# Reshaping a nanobody against a replication protein A OB fold

The target is the replication protein A 70 kDa DNA-binding subunit B/D first OB fold domain-containing protein from Microthlaspi erraticum.

Target sequence: MATISKISELTPHRNDWTIRVMVLKKWSEMVDGGGDILRFLLVDDYGGKIPAIVGPGTNLYAHFDDVMHENKWKIITGFNVEFSPPGFRFAVNEQTIILTGETDLHNGYGVFRDHYMTSRDTMMS

Starting nanobody, numbered sequentially along the chain: DVQLVESGGGLVQPGGSLRLSCAASESSFSGRSAAWYRQGPGEQRELVAVIMRRGTIVYADSVKGRFTISRDNAKNMVYLLMSNLRPEDTAVYYCNRGSDEPWGQGTQVTVSS

A model of the two together, with the target as the first chain:
């Protein structure tokens, strides 16, 4: 059994996080060498936001492109958290989620109540 | 076309137990996540429990310690064992595989003295 964590609680020390997030933005970025990187901006019920990228691996781009779409809620587990590249040029300790072949997802549709007693019509954005 | 059929609901007293079942008609739960949702009168549909494709299980805080999600891939079934039921658990319960599949009819659970 896993506990849903806030984006604000994420650290690079663990890779067993579970979060409930909405995909706020989705885009592809062309990089040197002719490949595309699939990127997301994720938001949770508490207003936390974090960028995510699809890591290297066979068919990972196509997989995440198919299952992650703007304005859809997801429960996501099995991802890495890293400080943003290149180098350690972080504005205020910016972190990035790395989606991998170990990453698992489920539709996070609907209200997900937790012990914070959040109203069902607040914190959805 | 996959159809999901929920069953096992009913009327129970507070503190009682029920086991809900979810059957899929054409494709298996193997290789997929599965979840139970519920919708009470005048409320939005809420996620109750999910079992992820790789086995991670998450529960809503309101049901932790009382509800157990499981699946049997050989029978192509997903279950929700509900114990120590409370009046606020009264709802129509739906299962889903985390895709854009249509919702089933659900199964009504009513907890009343």
């Amino acid at each position: 059994m896993a506990t849903i964590s806030k984006i604000s609680e994420l650290t690079p020390h663990r890779n067993d996080w579970t979060i409930r997030v909405m995909v706020l933005k989705k885009w592809s970025e062309m990089v040197d060498g002719g490949g595309d990187i699939l990127r997301f901006l994720l938001v949770d019920d508490y207003g936390g936001k974090i960028p995510a990228i699809v890591g290297p691996g066979t068919n990972l781009y196509a997989h995440f492109d198919d299952v992650m779409h703007e304005n859809k809620w997801k429960i996501i587990t099995g991802f890495n958290v890293e400080f943003s590249p290149p180098g350690f040029r972080f504005a205020v300790n910016e972190q990035t989620i790395i989606l991998t072949g170990e990453t698992d997802l489920h539709n996070g549709y609907g209200v997900f109540r937790d012990h914070y007693m959040t109203s069902r019509d607040t914190m959805m954005s | 076309d996959v159809q999901l059929v929920e069953s096992g609901g009913g009327l129970v007293q507070p503190g009682g137990s029920l086991r809900l079942s979810c059957a899929a008609s054409e494709s298996s739960f193997s290789g997929r996540s599965a979840a139970w949702y519920r919708q009470g009168p005048g409320e939005q549909r809420e996620l109750v429990a999910v079992i992820m494709r790789r086995g991670t299980i998450v529960y809503a805080d309101s049901v932790k310690g009382r509800f157990t999600i499981s699946r049997d891939n050989a029978k192509n079934m997903v279950y929700l064992l509900m114990s120590n039921l409370r009046p606020e658990d009264t709802a129509v319960y739906y299962c889903n595989r985390g895709s854009d599949e249509p919702w089933g009819q659900g199964t009504q659970v009513t907890v009343s003295s």

All structures and binding outcomes here are computed, not measured.

## Mutant 1

Q: How do the binder swaps p.Ser33Arg, p.Val50Asn and p.Ile57Leu affect complex formation?

A: It is predicted to be strongly disfavoured. Binder Ser33 hydrogen-bonds to target His106, Val50 rests against the same histidine, and Ile57 pairs backbones with target Ala2. The mutant cannot be placed reliably. Extra bulk and polarity around the histidine may be responsible. The starting design remains the current lead.

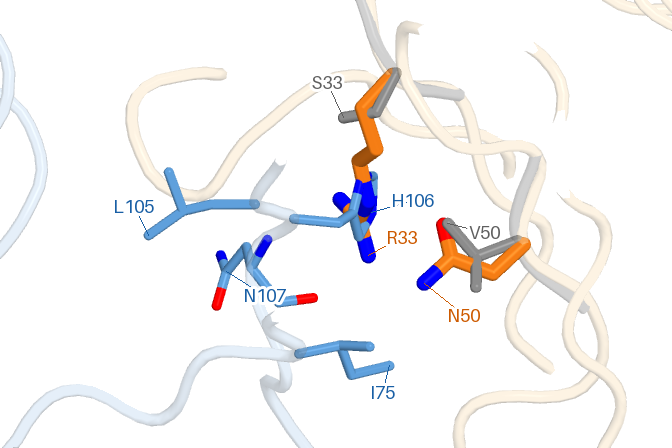
p.Ser33Arg and p.Val50Asn overlaid on the earlier pose, with old side chains gray, new ones orange, and target residues, including His106, blue. These views use one predicted model apiece and draw its polar contacts as dashes; the discussion ignores those that don't recur across predictions.

## Mutant 2

Q: Is p.Thr56Gly an improvement over the current lead?

A: No, it's a predicted step backward. Binder Thr56 only grazes target Ala2, Thr18 and Thr77, so lost contacts explain little. Glycine may loosen CDR2, although the mutant's placement is uncertain.

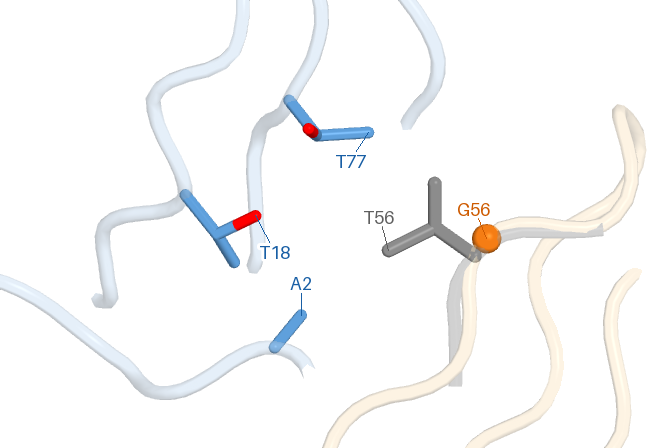
p.Thr56Gly beside target Ala2, Thr18 and Thr77.

## Mutant 3

Q: Is p.Ser33Thr beneficial, detrimental or neutral?

A: Strongly detrimental, by prediction. Threonine keeps the hydroxyl that serine offers target His106, yet no dependable binding geometry emerges. The only addition is a methyl group, which suggests very little spare room here.

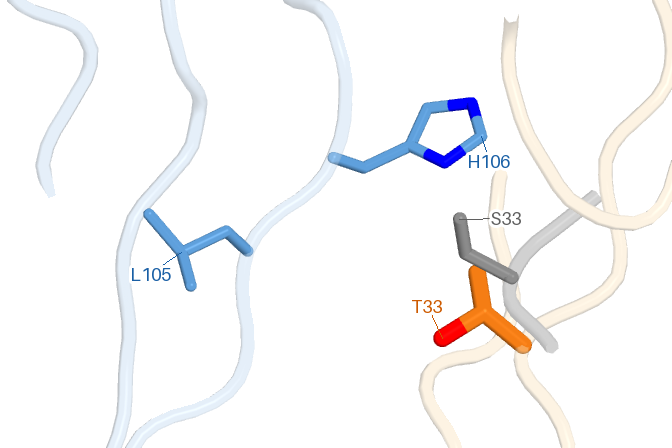
p.Ser33Thr beside target Leu105 and His106.

## Mutant 4

Q: Would p.Val50Ala with p.Arg53Gly be preferred over the current lead?

A: No, the lead is predicted to bind better. Alanine offers less surface to target His106, and glycine cannot keep binder Arg53's salt bridge to target Asp104. Either loss could matter, and the new contacts are unresolved.

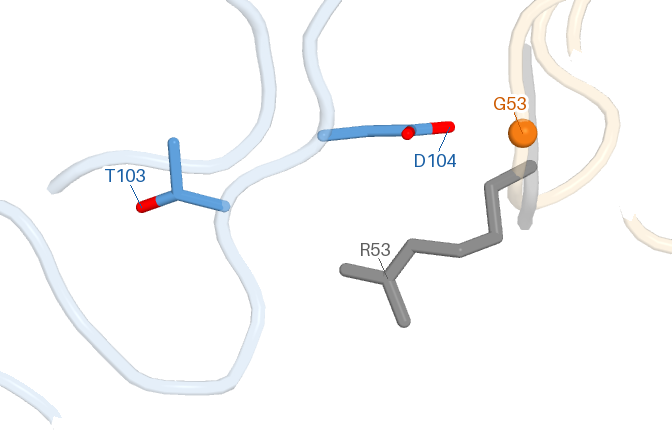
p.Arg53Gly beside target Thr103 and Asp104.

## Mutant 5

Q: What do p.Ala34Leu, p.Val50Gln and p.Met52Val do to complex formation?

A: It is predicted to be heavily disfavoured. Binder Met52 spreads across target Ile75, Thr77, Asp104, Leu105 and His106. Binder Val50 leans on that histidine, while Ala34 just brushes it. No clear pose survives. Valine may lack methionine's reach, or the larger residues may crowd the histidine.

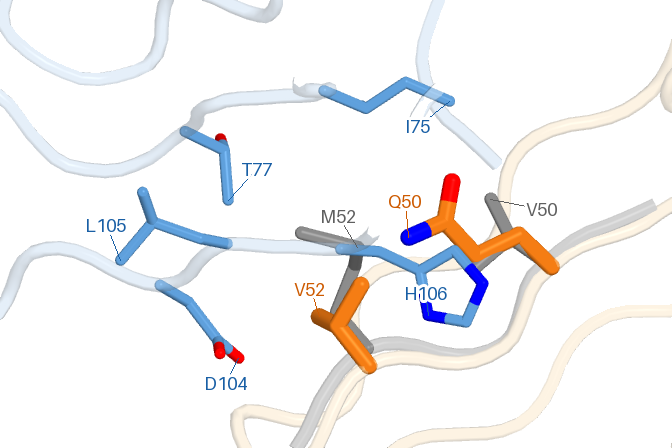
p.Met52Val and p.Val50Gln overlaid on the earlier pose, near target Ile75, Thr77 and His106.

## Mutant 6

Q: Does p.Gly98Leu with p.Ser99Arg improve on the current lead?

A: Yes, a predicted improvement. These CDR3 positions previously only skimmed the target. Binder Leu98 now nestles against target Val67, Leu105 and His106, with a backbone hydrogen bond to Asn107, while binder Arg99 forms a salt bridge with target Asp66. Binder Ser33 also gains a hydrogen bond to target Leu105's backbone. Nonpolar burial and charge pairing could both help. The pair is carried forward.

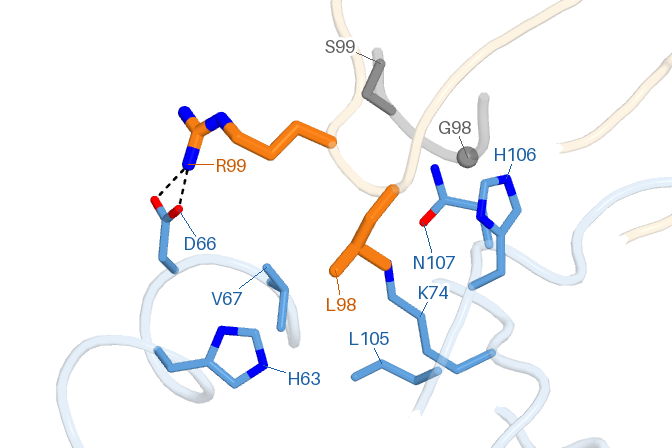
p.Gly98Leu and p.Ser99Arg near target Asp66, Val67, Leu105, His106 and Asn107.

## Mutant 7

Q: Which label fits p.Ala34Tyr, p.Met52Tyr and p.Arg97Ser together: beneficial, detrimental or neutral?

A: Detrimental, by a large predicted margin. Binder Ala34 and Arg97 hardly meet the target, whereas Met52 covers the patch around target Ile75 and Leu105. The mutant has no trustworthy placement. Rigid tyrosine rings may fit poorly in spaces suited to small alanine or flexible methionine.

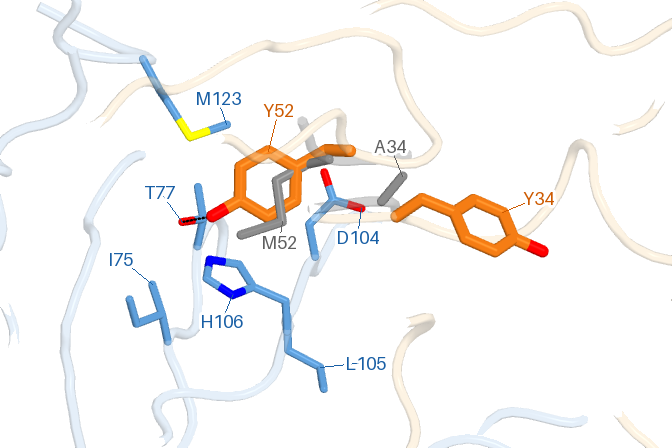
p.Met52Tyr and p.Ala34Tyr near target Ile75, Leu105 and His106.

## Mutant 8

Q: Would p.Arg54Tyr with p.Arg97Asn be preferred for engaging the target?

A: No, the current lead is expected to bind far better. Binder Arg54 lies against target Glu102 and Asp104 and forms a salt bridge with the former, while binder Arg97 makes only glancing contact. The new pose is uncertain, but removing positive charge near an acidic patch is a plausible cost.

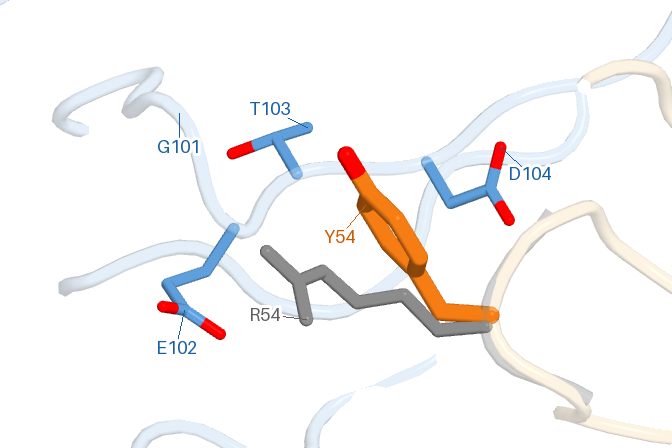
p.Arg54Tyr beside target Glu102 and Asp104.

## Mutant 9

Q: How does complex formation respond to p.Met52Lys, p.Arg53His and p.Tyr59Asn?

A: It is predicted to be strongly disfavoured. In the lead, binder Met52 covers target Ile75 and Leu105, Arg53 pairs with target Asp104, and Tyr59 touches target Met1. The mutant's contacts are unclear. Burying lysine's charge on a partly nonpolar patch could hurt, though that swap is not tested alone.

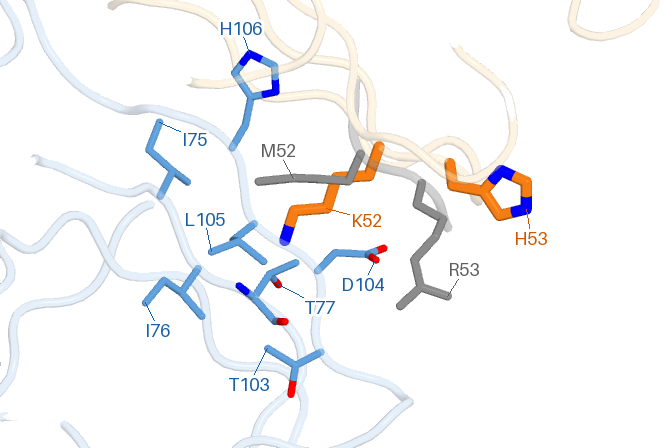
p.Met52Lys and p.Arg53His overlaid on the earlier pose, near target Ile75, Asp104 and Leu105.

## Mutant 10

Q: Is p.Arg53Leu an improvement over the current lead?

A: No, it's modelled as a step backward. Binder Arg53 forms a salt bridge with target Asp104 and hydrogen-bonds to the target backbone at Gly101 and Thr103. Leucine offers only a bond from its own backbone to Asp104. Binder Arg54 picks up the bond to target Gly101, apparently without making up the loss.

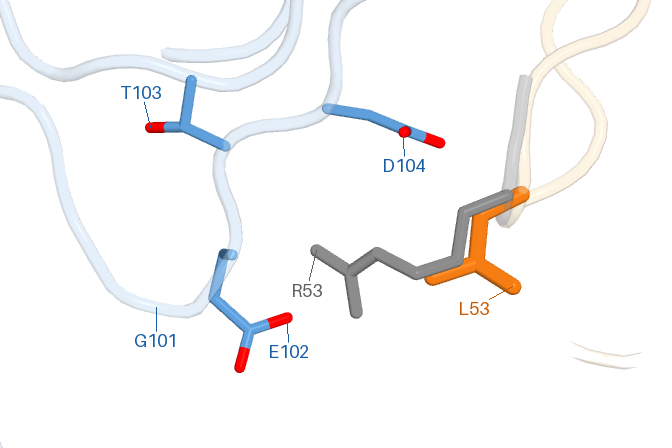
p.Arg53Leu beside target Gly101, Thr103 and Asp104.

## Mutant 11

Q: Is p.Thr56Asn with p.Leu98Gly beneficial, detrimental or neutral?

A: Detrimental, as computed. In the lead, binder Thr56 rests on target Thr77, and binder Leu98 covers target Val67, Leu105 and His106. This mutant's docking is unsettled. Removing the leucine side chain probably sacrifices useful packing, but asparagine may also contribute.

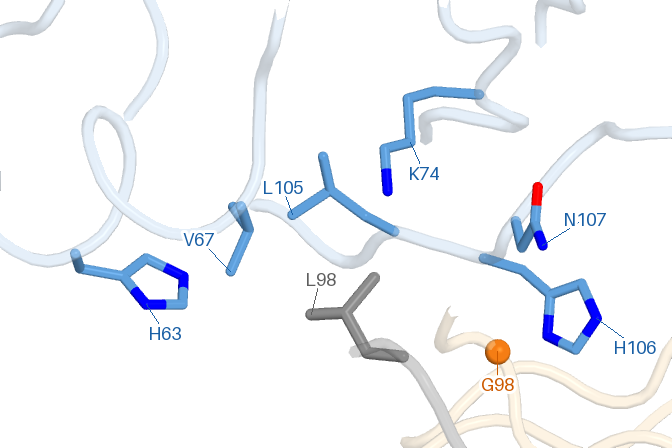
p.Leu98Gly near target Val67, Leu105 and His106.

## Mutant 12

Q: Would a mutant with p.Ala35Gly, p.Arg53Leu and p.Tyr59Ser be preferred over the current lead?

A: Yes, it is predicted to bind better. Binder Gly35 trades alanine's packing against target His106 for a backbone hydrogen bond to it. Leu53 again forfeits the salt bridge to target Asp104, and Ser59 still touches target Met1. Binder Gln44 now meets target Val111, Arg54 bonds to target Gly101, and Leu98's backbone bond moves from target Asn107 to Lys74. Since p.Arg53Leu alone fares worse, the gain probably comes from the other swaps or the combination. All three are carried forward.

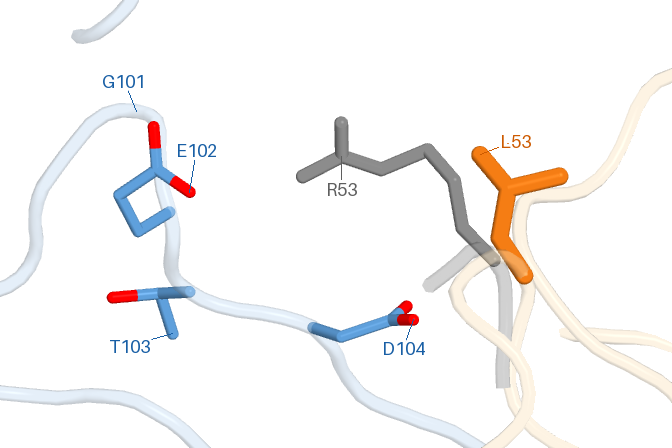
p.Arg53Leu beside target Gly101 through Asp104.

## Mutant 13

Q: What does p.Glu101Ile do to complex formation?

A: It is predicted to be disfavoured. Neither glutamate nor isoleucine at this binder CDR3 position touches the target consistently, so contacts do not explain the result.

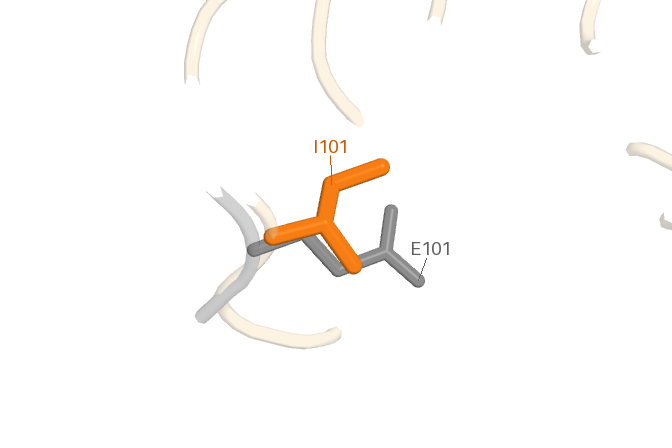
p.Glu101Ile, with no target residue near enough to draw.

## Mutant 14

Q: Do p.Gly35Ile, p.Arg54Ser and p.Val58Trp improve on the current lead?

A: No, they are a large predicted step backward. Binder Gly35 bonds to target His106, Arg54 pairs with target Glu102, and Val58 fits against target Ile4 and Phe112. No convincing complex emerges. Serine cannot supply the salt bridge, and isoleucine or tryptophan may overfill its site.

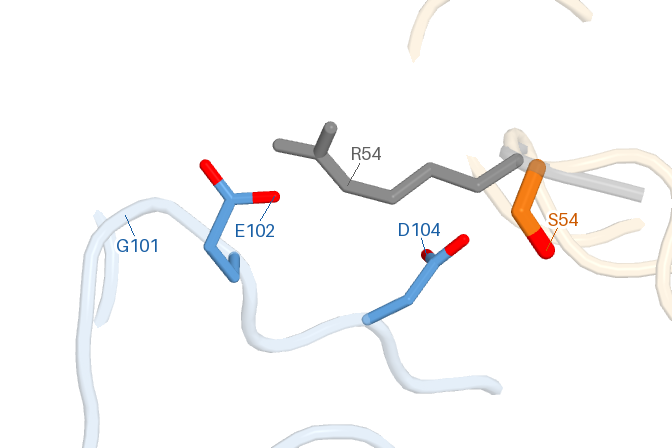
p.Arg54Ser overlaid on the earlier pose, near target Gly101, Glu102 and Asp104.

## Mutant 15

Q: Which label suits p.Gly35Asn with p.Ile57Val: beneficial, detrimental or neutral?

A: Strongly detrimental, in the prediction. Binder Gly35 and Ile57 bond through their backbones to target His106 and Ala2, respectively, and the isoleucine also touches target Met1. The new arrangement is uncertain. Asparagine may obstruct the histidine, or the shorter valine may lose packing.

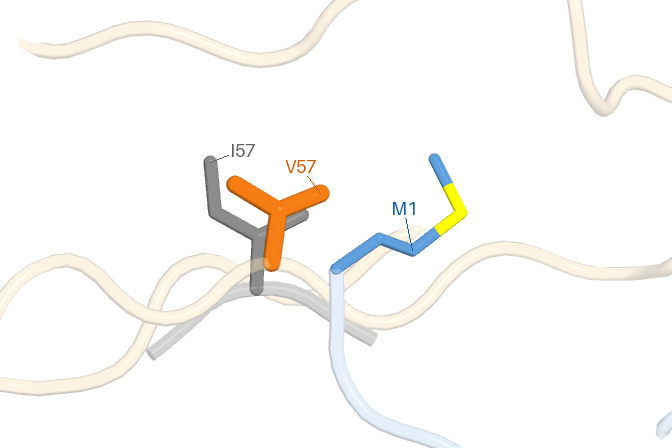
p.Ile57Val beside target Met1.

## Mutant 16

Q: Would p.Pro102Asp be preferred over the current lead?

A: Yes, it is predicted to bind far better. Binder position 102 has no lasting target contact before or after, so the effect looks indirect. Nearby Arg99 gains a hydrogen bond to target His63 and packing against target Val67. Meanwhile, binder Leu98 loses its bond to target Lys74, and binder Asp100 leaves target Lys72. Replacing rigid proline may let CDR3 settle against the target helix. The swap is carried forward.

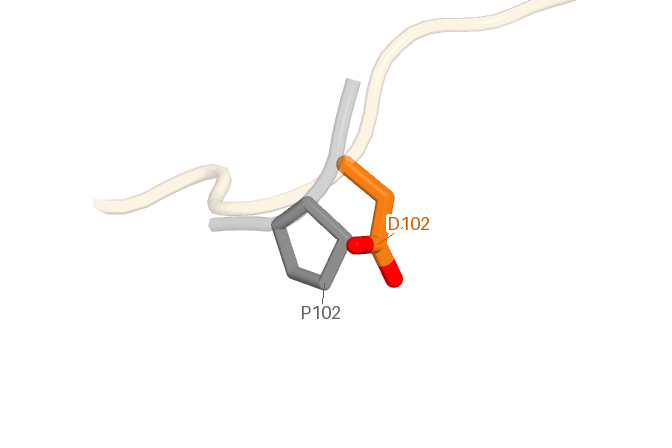
p.Pro102Asp, with no target residue near enough to draw.

## Mutant 17

Q: How do p.Met52His, p.Val58Leu and p.Leu98Asn affect complex formation?

A: It is predicted to be heavily disfavoured. All three binder residues cover nonpolar surface: Met52 at target Ile75 and Leu105, Val58 at target Ile4 and Phe112, and Leu98 at target Val67 and Leu105. The mutant cannot be positioned with confidence. More polar or differently shaped side chains probably match these patches less well.

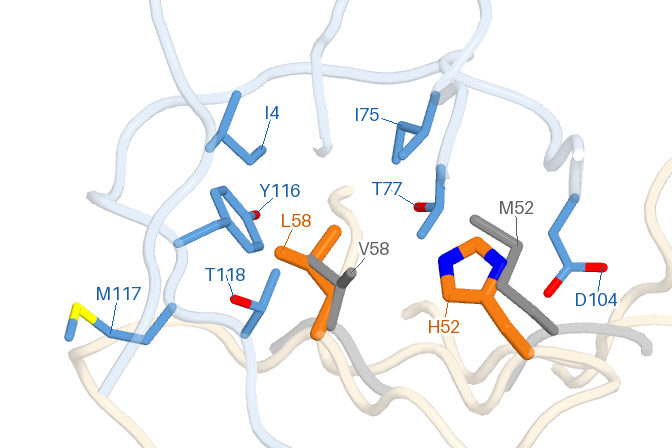
p.Val58Leu and p.Met52His near target Ile4, Ile75, Thr77 and Asp104.

## Mutant 18

Q: Is p.Glu101Ile an improvement now that the current lead carries Asp102?

A: No, it's a large predicted step backward. Binder position 101 still makes no consistent target contact. Binder Val58 gains packing with target Ile75 and Leu98 regains its bond to target Asn107, while binder Asp61 loses touch with target His115. These shifts do not clearly explain so large a drop.

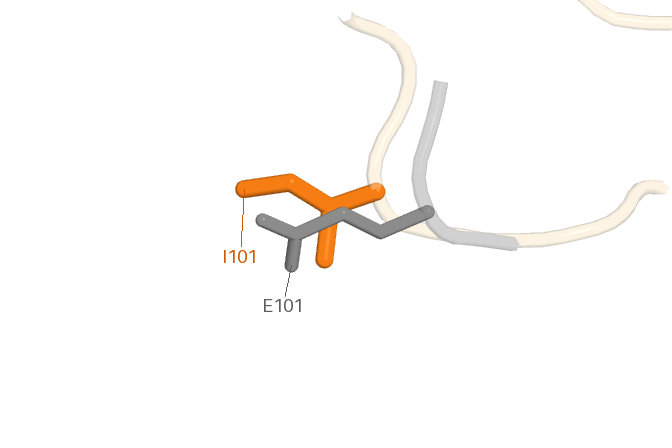
p.Glu101Ile, with no target residue close enough to show.

## The final design

Mutant 16 is the overall best and is predicted to bind far better than the start. It carries p.Ala35Gly, p.Arg53Leu, p.Tyr59Ser, p.Gly98Leu, p.Ser99Arg and p.Pro102Asp.

Final sequence: DVQLVESGGGLVQPGGSLRLSCAASESSFSGRSAGWYRQGPGEQRELVAVIMLRGTIVSADSVKGRFTISRDNAKNMVYLLMSNLRPEDTAVYYCNRLRDEDWGQGTQVTVSS

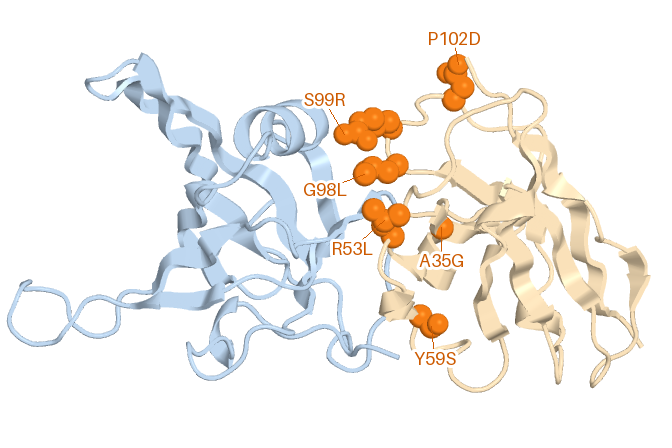
The final complex, with the target pale blue, the binder pale orange, and side chains that differ from the start as orange spheres.

## What this target wants from a binder

The predictions favour a snug site around target His106. Binder Ser33, Tyr37, Asn96 and the Gly35 backbone hydrogen-bond to it, while Val50 and Leu98 supply packing. Small residues appear to suit positions 33 and 35, and even threonine at 33 is costly.

Around this centre, they favour nonpolar binder side chains: flexible Met52 over target Ile75 and Leu105, Leu47 and Val58 against target Phe112, and Leu98 against target Val67. Positive charge appears to suit binder positions 54 and 99, near target Glu102 and Asp66. Binder Arg53 is preferred to leucine as a lone change, but can be given up alongside Gly35 and Ser59. Backbone pairing, from binder Arg45 and Leu47 to target Val111 and from binder Ile57 to target Ala2, extends the interface.

Residues outside the contact surface matter too: the predictions favour aspartate over proline at binder position 102, and glutamate over isoleucine at 101. They disfavour glycine at 56. On evidence from combined swaps only, they also argue against crowding position 35 or replacing Val50, Met52, Arg54, Val58 or Leu98.